A proline sits where a short loop runs into a helix on the target, a DUF3509 domain-containing protein from Gammaproteobacteria. Beside it lies a nonpolar surface of valine, methionine and leucine side chains, bordered by arginines and acidic residues.

The target sequence: MENGHRQLVEKLFAPLRATFSRPRPDGSVVLSLIDEADTTAYSRVLQKLQINDSNAFNQSLEDIRLELAVRAGNIPAEMRKVLKEQDSIISYHHA

The starting design, an 83-residue minibinder: SPTKEDFVRAFREFERLLLELFERRVRTMSDESAILRRMAFYLYLALKWAENSKKKYGISDREIRRFLREFLRKLREIIARRQ

This is the structural model for those sequences.
């Protein structure tokens, strides 16, 4: 489970690396995206449902992607890329 | 040099893409709380983008609030049309 999640995240957010914390008592996990300088570029708490349900996980990744694009000052052209890749992510997880 | 018209054009394109994504995401949702949280997230993204663009385009807080109120209205229309 975690191995497949990490592979997907690192594919989507290359060249960032992904780490998932140990689960908390409520089942939540911290996802961190780490740059080549070993600096945390992004982190977010994922709830148990977001980790265990493929649709919820994919939606979380799309939300992260949108937020990073906005933080980077990317404008509509980059957002179109995100929308097109959303369909690809769903396809990979269901296949 | 970027103008106010450039901001309006960029914001309208960003808004259009977010509205399209919002419609797709809520189409299969039945939980009102989840729908409202999704709406709040896209409103947050639009606000964040507009704030980051403020100096670049020379746009005021008042103008940003106006664009965001209209965006919120459009998001609510999508929720209403899900019937």
């Amino acid at each position: 489970m975690e191995n497949g999640h990490r592979q997907l995240v690192e594919k989507l957010f290359a060249p960032l690396r992904a780490t998932f914390s140990r689960p908390r008592p409520d089942g939540s996990v911290v996802l961190s995206l780490i740059d080549e300088a070993d600096t945390t570029a992004y982190s977010r708490v994922l709830q148990k449902l977001q980790i265990n349900d493929s649709n919820a996980f994919n939606q979380s990744l799309e939300d992260i992607r949108l937020e990073l694009a906005v933080r980077a000052g990317n404008i509509p052209a980059e957002m179109r890329k995100v929308l097109k890749e959303q369909d690809s992510i769903i396809s990979y997880h269901h296949a | 040099s970027p103008t106010k018209e450039d901001f309006v054009r960029a914001f309208r394109e960003f808004e259009r893409l977010l509205l399209e994504l919002f419609e797709r995401r809520v189409r299969t949702m039945s939980d009102e709380s989840a729908i409202l949280r999704r709406m709040a997230f896209y409103l947050y993204l639009a606000l964040k983008w507009a704030e980051n663009s403020k100096k670049k385009y020379g746009i005021s807080d008042r103008e940003i609030r106006r664009f965001l109120r209209e965006f919120l209205r459009k998001l609510r229309e999508i929720i209403a049309r899900r019937q």

Every structure here is predicted, and every binding outcome is inferred from those models rather than measured.

At the start, the binder's first helix lays Glu13, Phe14 and Leu17 against the target's stretch from Pro76 to Leu83. Its second helix brings Phe41, Leu45 and Lys48 to the target helix bearing Asp63, Leu66, Glu67 and Val70. Each step is compared with the parent sequence, meaning the best design so far.

## Position 13

What does tryptophan do in place of Glu13 on the first helix? Predicted binding is improved, and the substitution is kept. Glutamate's salt bridge with target Arg80 goes, but the ring still lies against that arginine and Pro76, and binder Glu20 takes up the charge pairing. A broad aromatic face probably covers these side chains better.

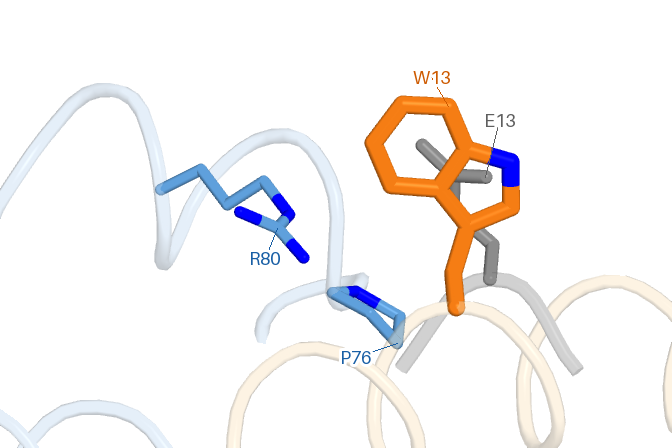
Tryptophan (orange) in place of Glu13 (gray), with target Pro76 and Arg80 (blue). In every panel, a dashed line is a polar contact in that particular model; a bond that most other predictions lack is treated as absent in the text.

## Position 52

How does tyrosine fare in place of Asn52 on the second helix? It comes out far behind in the prediction. Asparagine hydrogen-bonds to the backbone of target Val70, whereas the variant cannot be placed reliably on the target. The ring may be too large for so close an approach.

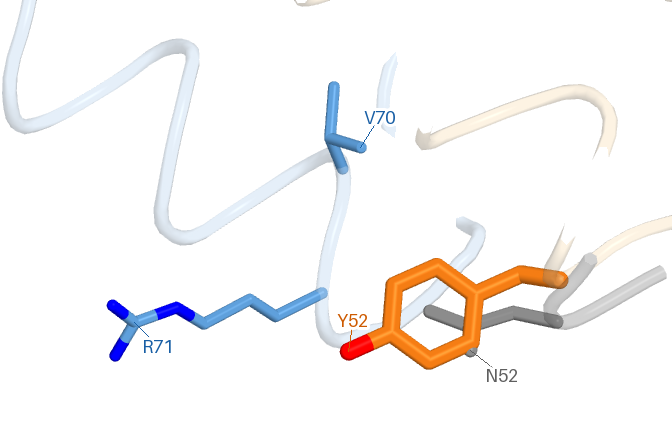
Tyrosine in place of Asn52, with target Val70 and Arg71.

## Position 24

What follows from methionine in place of Arg24 on the first helix? Predicted affinity decreases sharply. Arginine forms a salt bridge with target Glu62, while methionine finds no lasting partner, which suggests that positive charge matters beside this acidic edge.

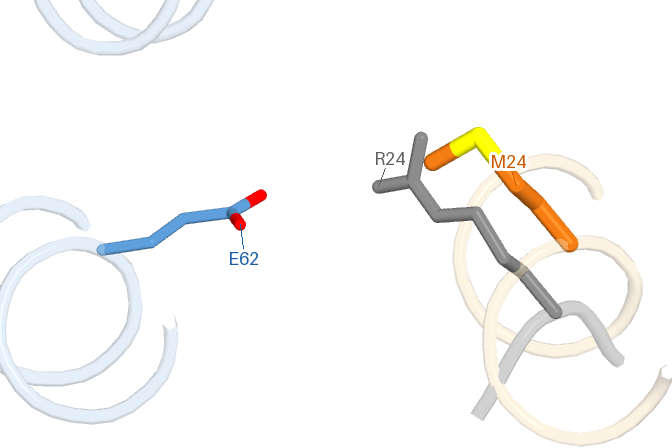
Methionine in place of Arg24, with target Glu62.

## Position 49

What about serine in place of Trp49 on the second helix? The variant is predicted to bind worse. Tryptophan rests on target Pro76 and hydrogen-bonds to the backbone of Asn74; serine, apparently too short for either, only grazes Val70. The salt bridges from binder Glu20 and Arg24 also disappear.

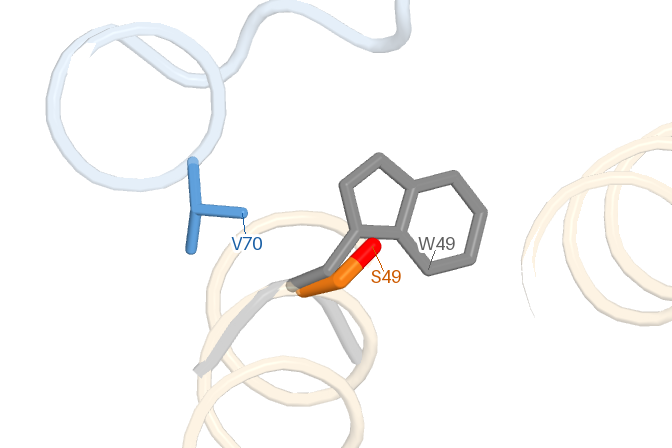
Serine in place of Trp49, with target Val70 and the old binder superposed on the new pose.

## Position 14

Which way does leucine in place of Phe14 move things? Predicted affinity increases, and this becomes the parent sequence. Phenylalanine touches target Val70, Pro76 and Met79, and leucine keeps only Pro76. However, binder Leu21 now meets target Leu66, and binder Lys48 meets Val70, so the smaller side chain may let both helices settle more comfortably.

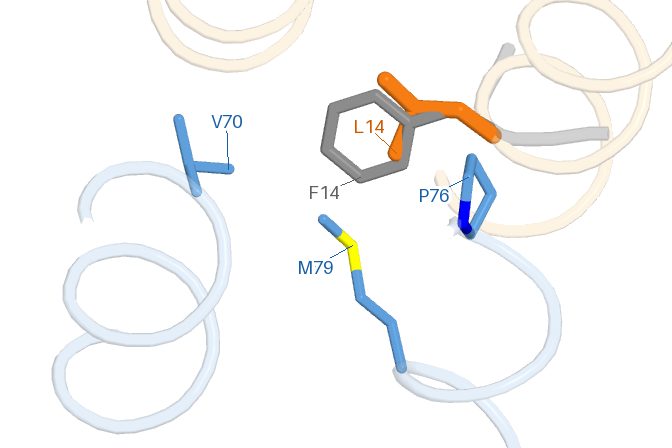
Leucine in place of Phe14, with target Val70, Pro76 and Met79.

## Positions 14, 17 and 21

What happens with arginine in place of Leu14, aspartate in place of Leu17 and phenylalanine in place of Leu21? The combination is computed to be strongly unfavorable. The leucines cover target Pro76, Arg80, Leu83 and Leu66, and without them no trustworthy complex emerges. Burying charges on a largely nonpolar surface is a plausible cause, though the substitutions cannot be judged separately.

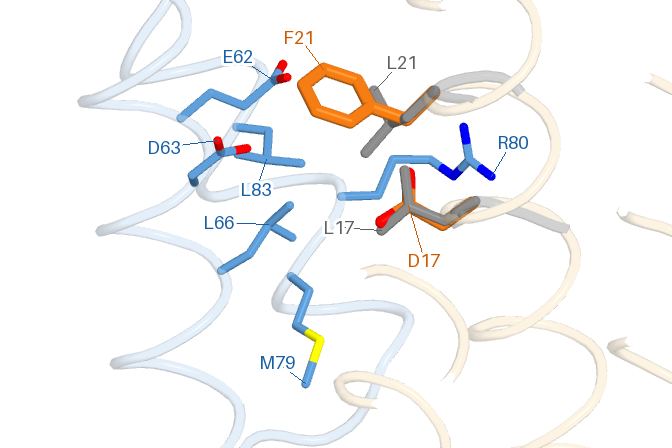
Aspartate in place of Leu17 and phenylalanine in place of Leu21, overlaid on the parent's pose, with target residues including Leu66, Met79, Arg80 and Leu83.

## Position 17

How does phenylalanine compare in place of Leu17? Predicted binding is reduced. The ring keeps leucine's contacts with target Arg80 and Leu83 and adds Leu66 and Met79. Yet binder Trp13 leaves target Ala77, and binder Arg25 loses its hydrogen bond to the backbone of target Gln59. Extra bulk here seems to cost fit elsewhere.

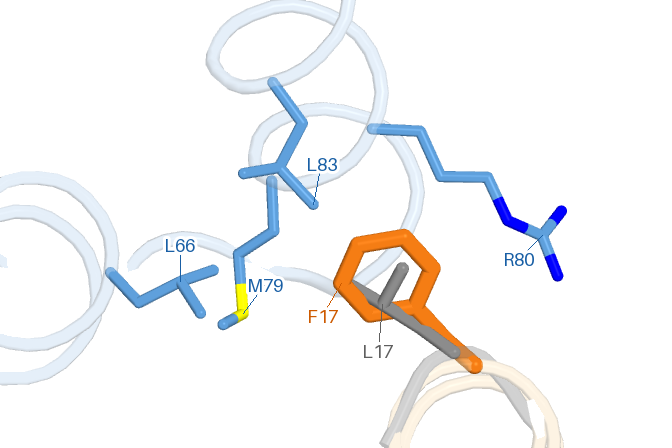
Phenylalanine in place of Leu17, with target Leu66, Met79, Arg80 and Leu83.

## Positions 10, 45 and 48

What comes of glutamine in place of Ala10, isoleucine in place of Leu45 and isoleucine in place of Lys48? Together they come out ahead in the prediction, and all are carried forward. Position 10 stays on target Pro76, and position 45 on Leu66, Glu67 and Val70. Binder Ile48 touches target Arg71 as well as Val70, and binder Tyr44 gains a hydrogen bond to Arg71, although binder Leu21 leaves Leu66. Removing a positive charge near that arginine may help, but no substitution can be credited alone.

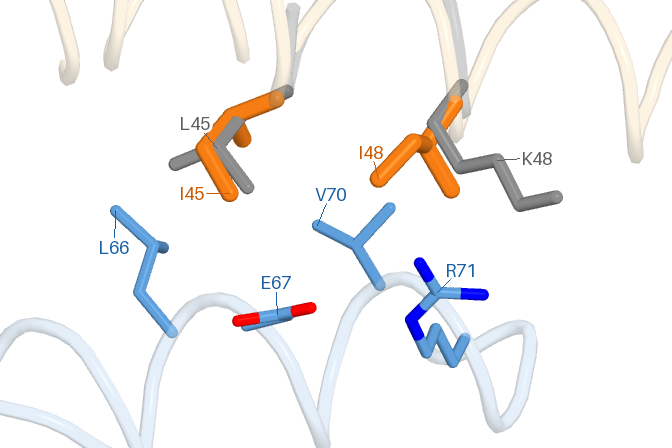
Isoleucine in place of both Leu45 and Lys48, with target Leu66, Glu67, Val70 and Arg71.

## Position 49 again

What would you expect of valine in place of Trp49? Predicted binding is greatly reduced. Tryptophan spans target Val70 and Pro76, while valine reaches only Val70. The binder shifts, and its Leu14, Glu20 and Arg25 each lose an interaction. Taken with serine, this suggests that the reach of the large ring matters, beyond simply being nonpolar.

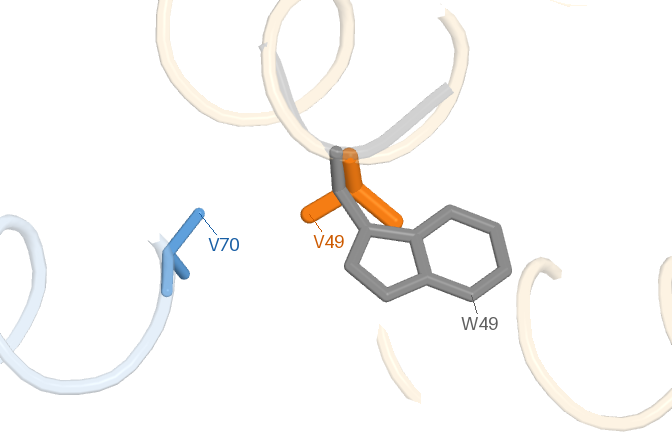
Valine in place of Trp49, with target Val70 and the old binder superposed on the new pose.

## Position 10

Does leucine in place of Gln10 help or hinder? It is computed to be unfavorable. Both side chains lie against target Pro76 from the first helix, and the contacts do not explain the difference.

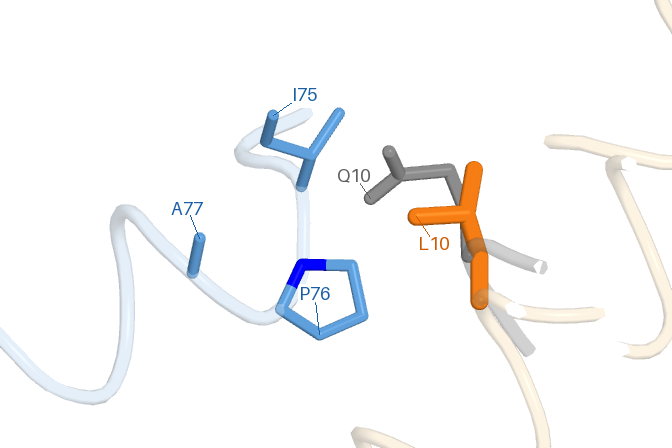
Leucine in place of Gln10, with target Ile75, Pro76 and Ala77.

## Position 20

What is the effect of glutamine in place of Glu20 on the first helix? Predicted affinity decreases. The salt bridge with target Arg80 gives way to a glancing touch. Because the two side chains are nearly the same size and shape, the missing negative charge is the likely reason.

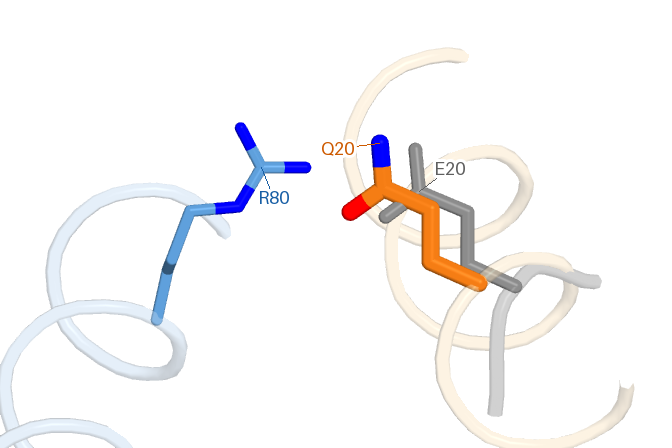
Glutamine in place of Glu20, with target Arg80.

## An isomer at position 14

Where does isoleucine in place of Leu14 land? It comes out far behind in the prediction. The side chain meets target Ile75 instead of Pro76, and binder Gln10 and Trp49 lose the proline too. Isoleucine branches closer to the backbone than leucine, a shape that may unsettle this whole cluster.

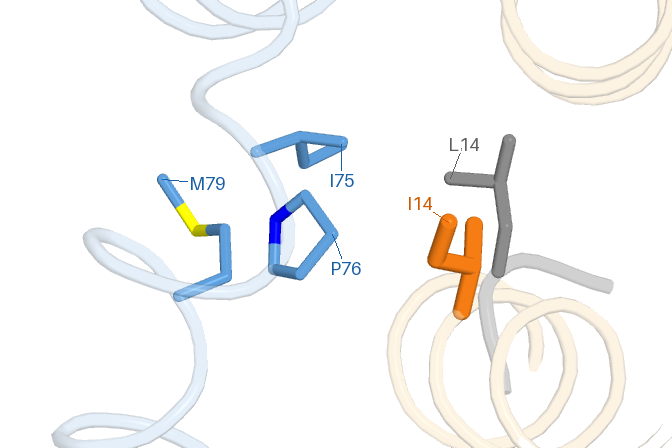
Isoleucine in place of Leu14, with target Ile75, Pro76 and Met79.

## Positions 25, 48 and 52

What if we put tryptophan in place of Arg25, glutamate in place of Ile48 and histidine in place of Asn52? The variant is predicted to bind far worse. In the parent sequence, Arg25 engages target Gln59, Glu62 and Asp63, while Ile48 rests on target Val70 and Arg71, which Asn52 merely brushes. Afterward the model finds no dependable arrangement. Losing the arginine's salt bridges could contribute, but each substitution's share is unknown.

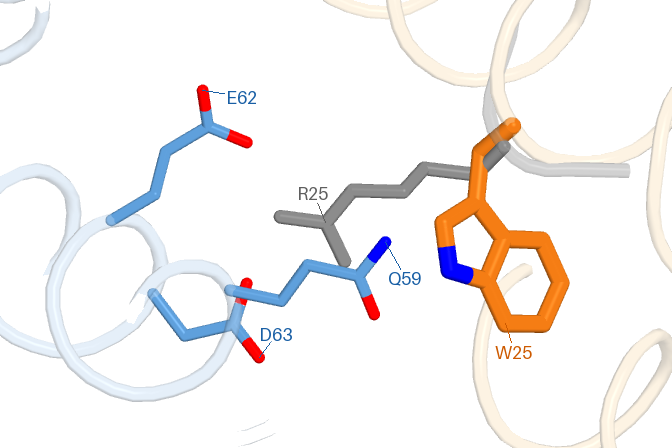
Tryptophan in place of Arg25, overlaid on the parent's pose, with target Gln59, Glu62 and Asp63.

## A ring at position 14

And tyrosine in place of Leu14? Predicted affinity decreases steeply. Leucine sits on target Pro76, whereas with tyrosine the binder's placement becomes uncertain. Since phenylalanine also trails leucine, the space may suit an aromatic ring poorly, and a buried hydroxyl could add to the cost.

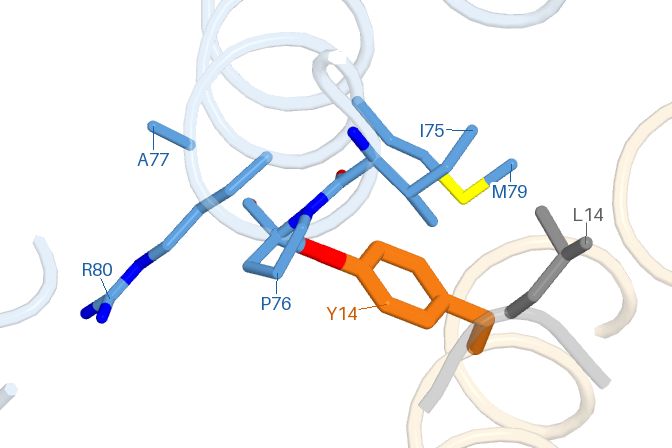
Tyrosine in place of Leu14, with target Ile75, Pro76, Ala77, Met79 and Arg80.

## Position 17 again

How does phenylalanine in place of Leu17 fare in the current parent sequence? It again comes out behind in the prediction. The ring adds target Leu66 to leucine's Met79, Arg80 and Leu83, but binder Arg25 once more loses its hydrogen bond to target Gln59, and binder Ile48 parts from target Arg71. The repetition supports the idea that bulk here disturbs distant contacts.

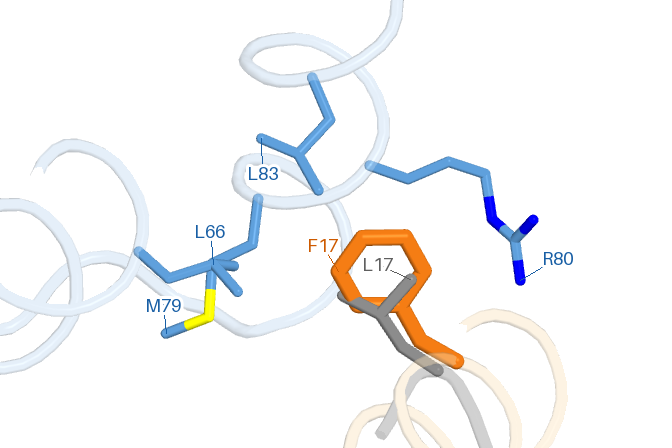
Phenylalanine in place of Leu17, with target Leu66, Met79, Arg80 and Leu83.

## Position 41

What does asparagine do in place of Phe41 on the second helix? It is computed to be highly unfavorable. Phenylalanine lies against target Asp63, and the variant has no convincing docked position. A small polar group presumably cannot supply the ring's packing surface.

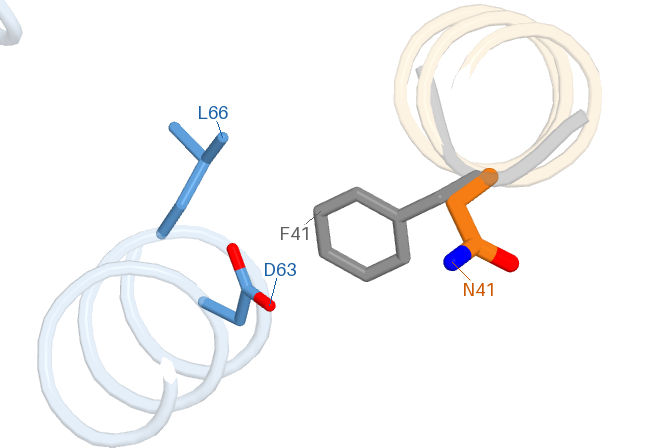
Asparagine in place of Phe41, overlaid on the parent's pose, with target Asp63 and Leu66.

## Position 42

What about lysine in place of the neighboring Tyr42? Predicted binding is much reduced. Tyrosine only skims target Leu66, and lysine holds no stable contact. Elsewhere, binder Arg25 loses its bonds to target Gln59 and Asp63, and binder Ile48 leaves target Arg71. Tyrosine may therefore act indirectly, by supporting the arrangement of the binder's helices.

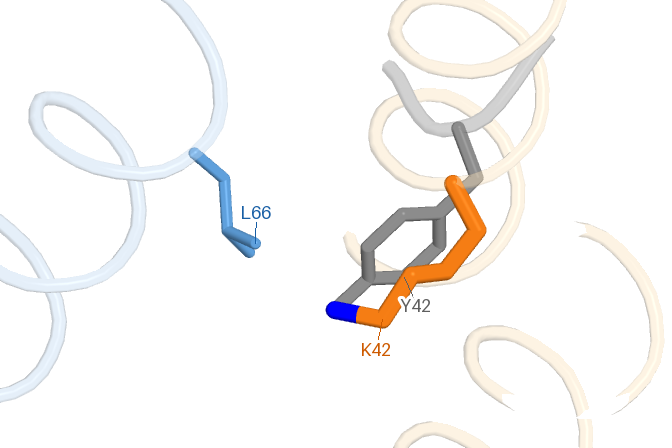
Lysine in place of Tyr42, with target Leu66.

## Isoleucine at position 41

How does a nonpolar alternative, isoleucine in place of Phe41, perform? It is predicted to bind much worse. The parent's ring rests on target Asp63, but with isoleucine no reliable complex is modelled. Nonpolar character alone seems insufficient.

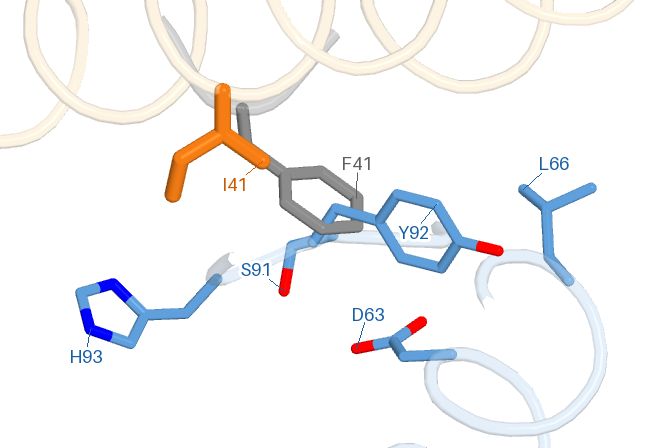
Isoleucine in place of Phe41, with target residues including Asp63 and Leu66.

## Leucine at position 41

What changes with leucine in place of Phe41? This too comes out far behind in the prediction. The packing against target Asp63 again gives way to an uncertain placement. As asparagine, isoleucine and leucine all fall short, the size or flatness of the ring probably matters.

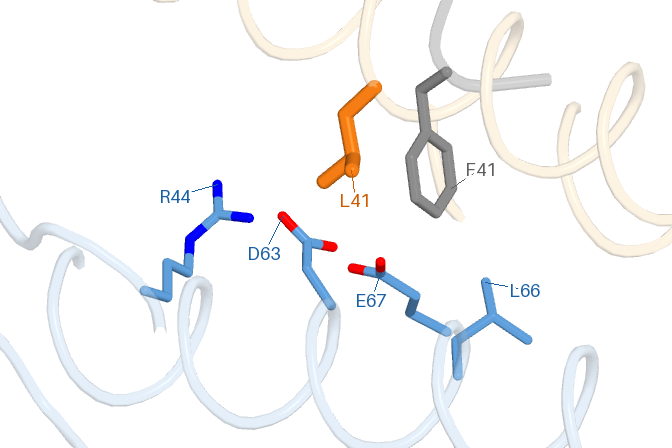
Leucine in place of Phe41, with target residues including Asp63, Leu66 and Glu67.

## What the target wants

The best design is the one from the eighth step, which is predicted to bind far better than the start. It carries glutamine in place of Ala10, tryptophan in place of Glu13, leucine in place of Phe14, and isoleucine in place of both Leu45 and Lys48.

Its sequence: SPTKEDFVRQFRWLERLLLELFERRVRTMSDESAILRRMAFYLYIALIWAENSKKKYGISDREIRRFLREFLRKLREIIARRQ

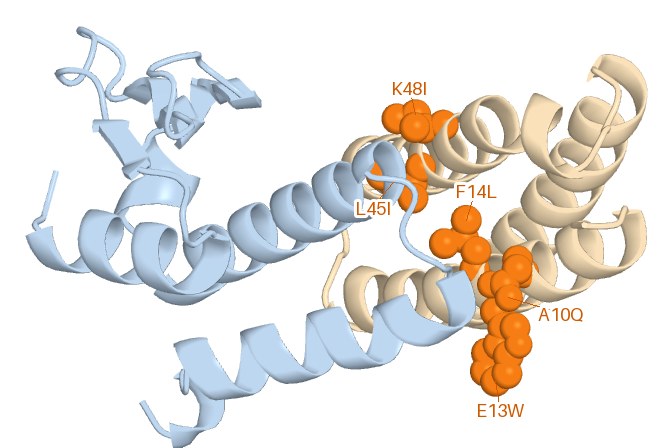
The whole final complex, with the target pale blue, the binder pale orange and the side chains that differ from the start as orange spheres.

Around target Pro76, the predictions favor closely fitted shapes on the binder: leucine at 14, tryptophan at 49, glutamine over leucine at 10, and tryptophan over glutamate at 13, although Trp13 is not among the final model's clear contacts. Binder Leu17 suits the surface formed by target Met79, Arg80 and Leu83. On the second helix, they favor phenylalanine at 41 and tyrosine at 42, with Ile45 and Ile48 covering target Val70, though those isoleucines are supported only as part of a combined change.

At the rim, the predictions favor complementary charges, with binder Glu20 facing target Arg80 and arginine retained at 24. In the final model, binder Arg25 and Arg38 pair with the acidic patch of target Glu62 and Asp63, and binder Tyr44 hydrogen-bonds to target Glu67 and Arg71.

The predictions argue against neutralizing binder position 20 or 24, shrinking Trp49, giving up the ring at 41 or 42, putting isoleucine at 14, and placing bulky aromatics at 14, 17 or 52. They favor a side chain that preserves the fit of both helices, even when a larger one would touch more of the target.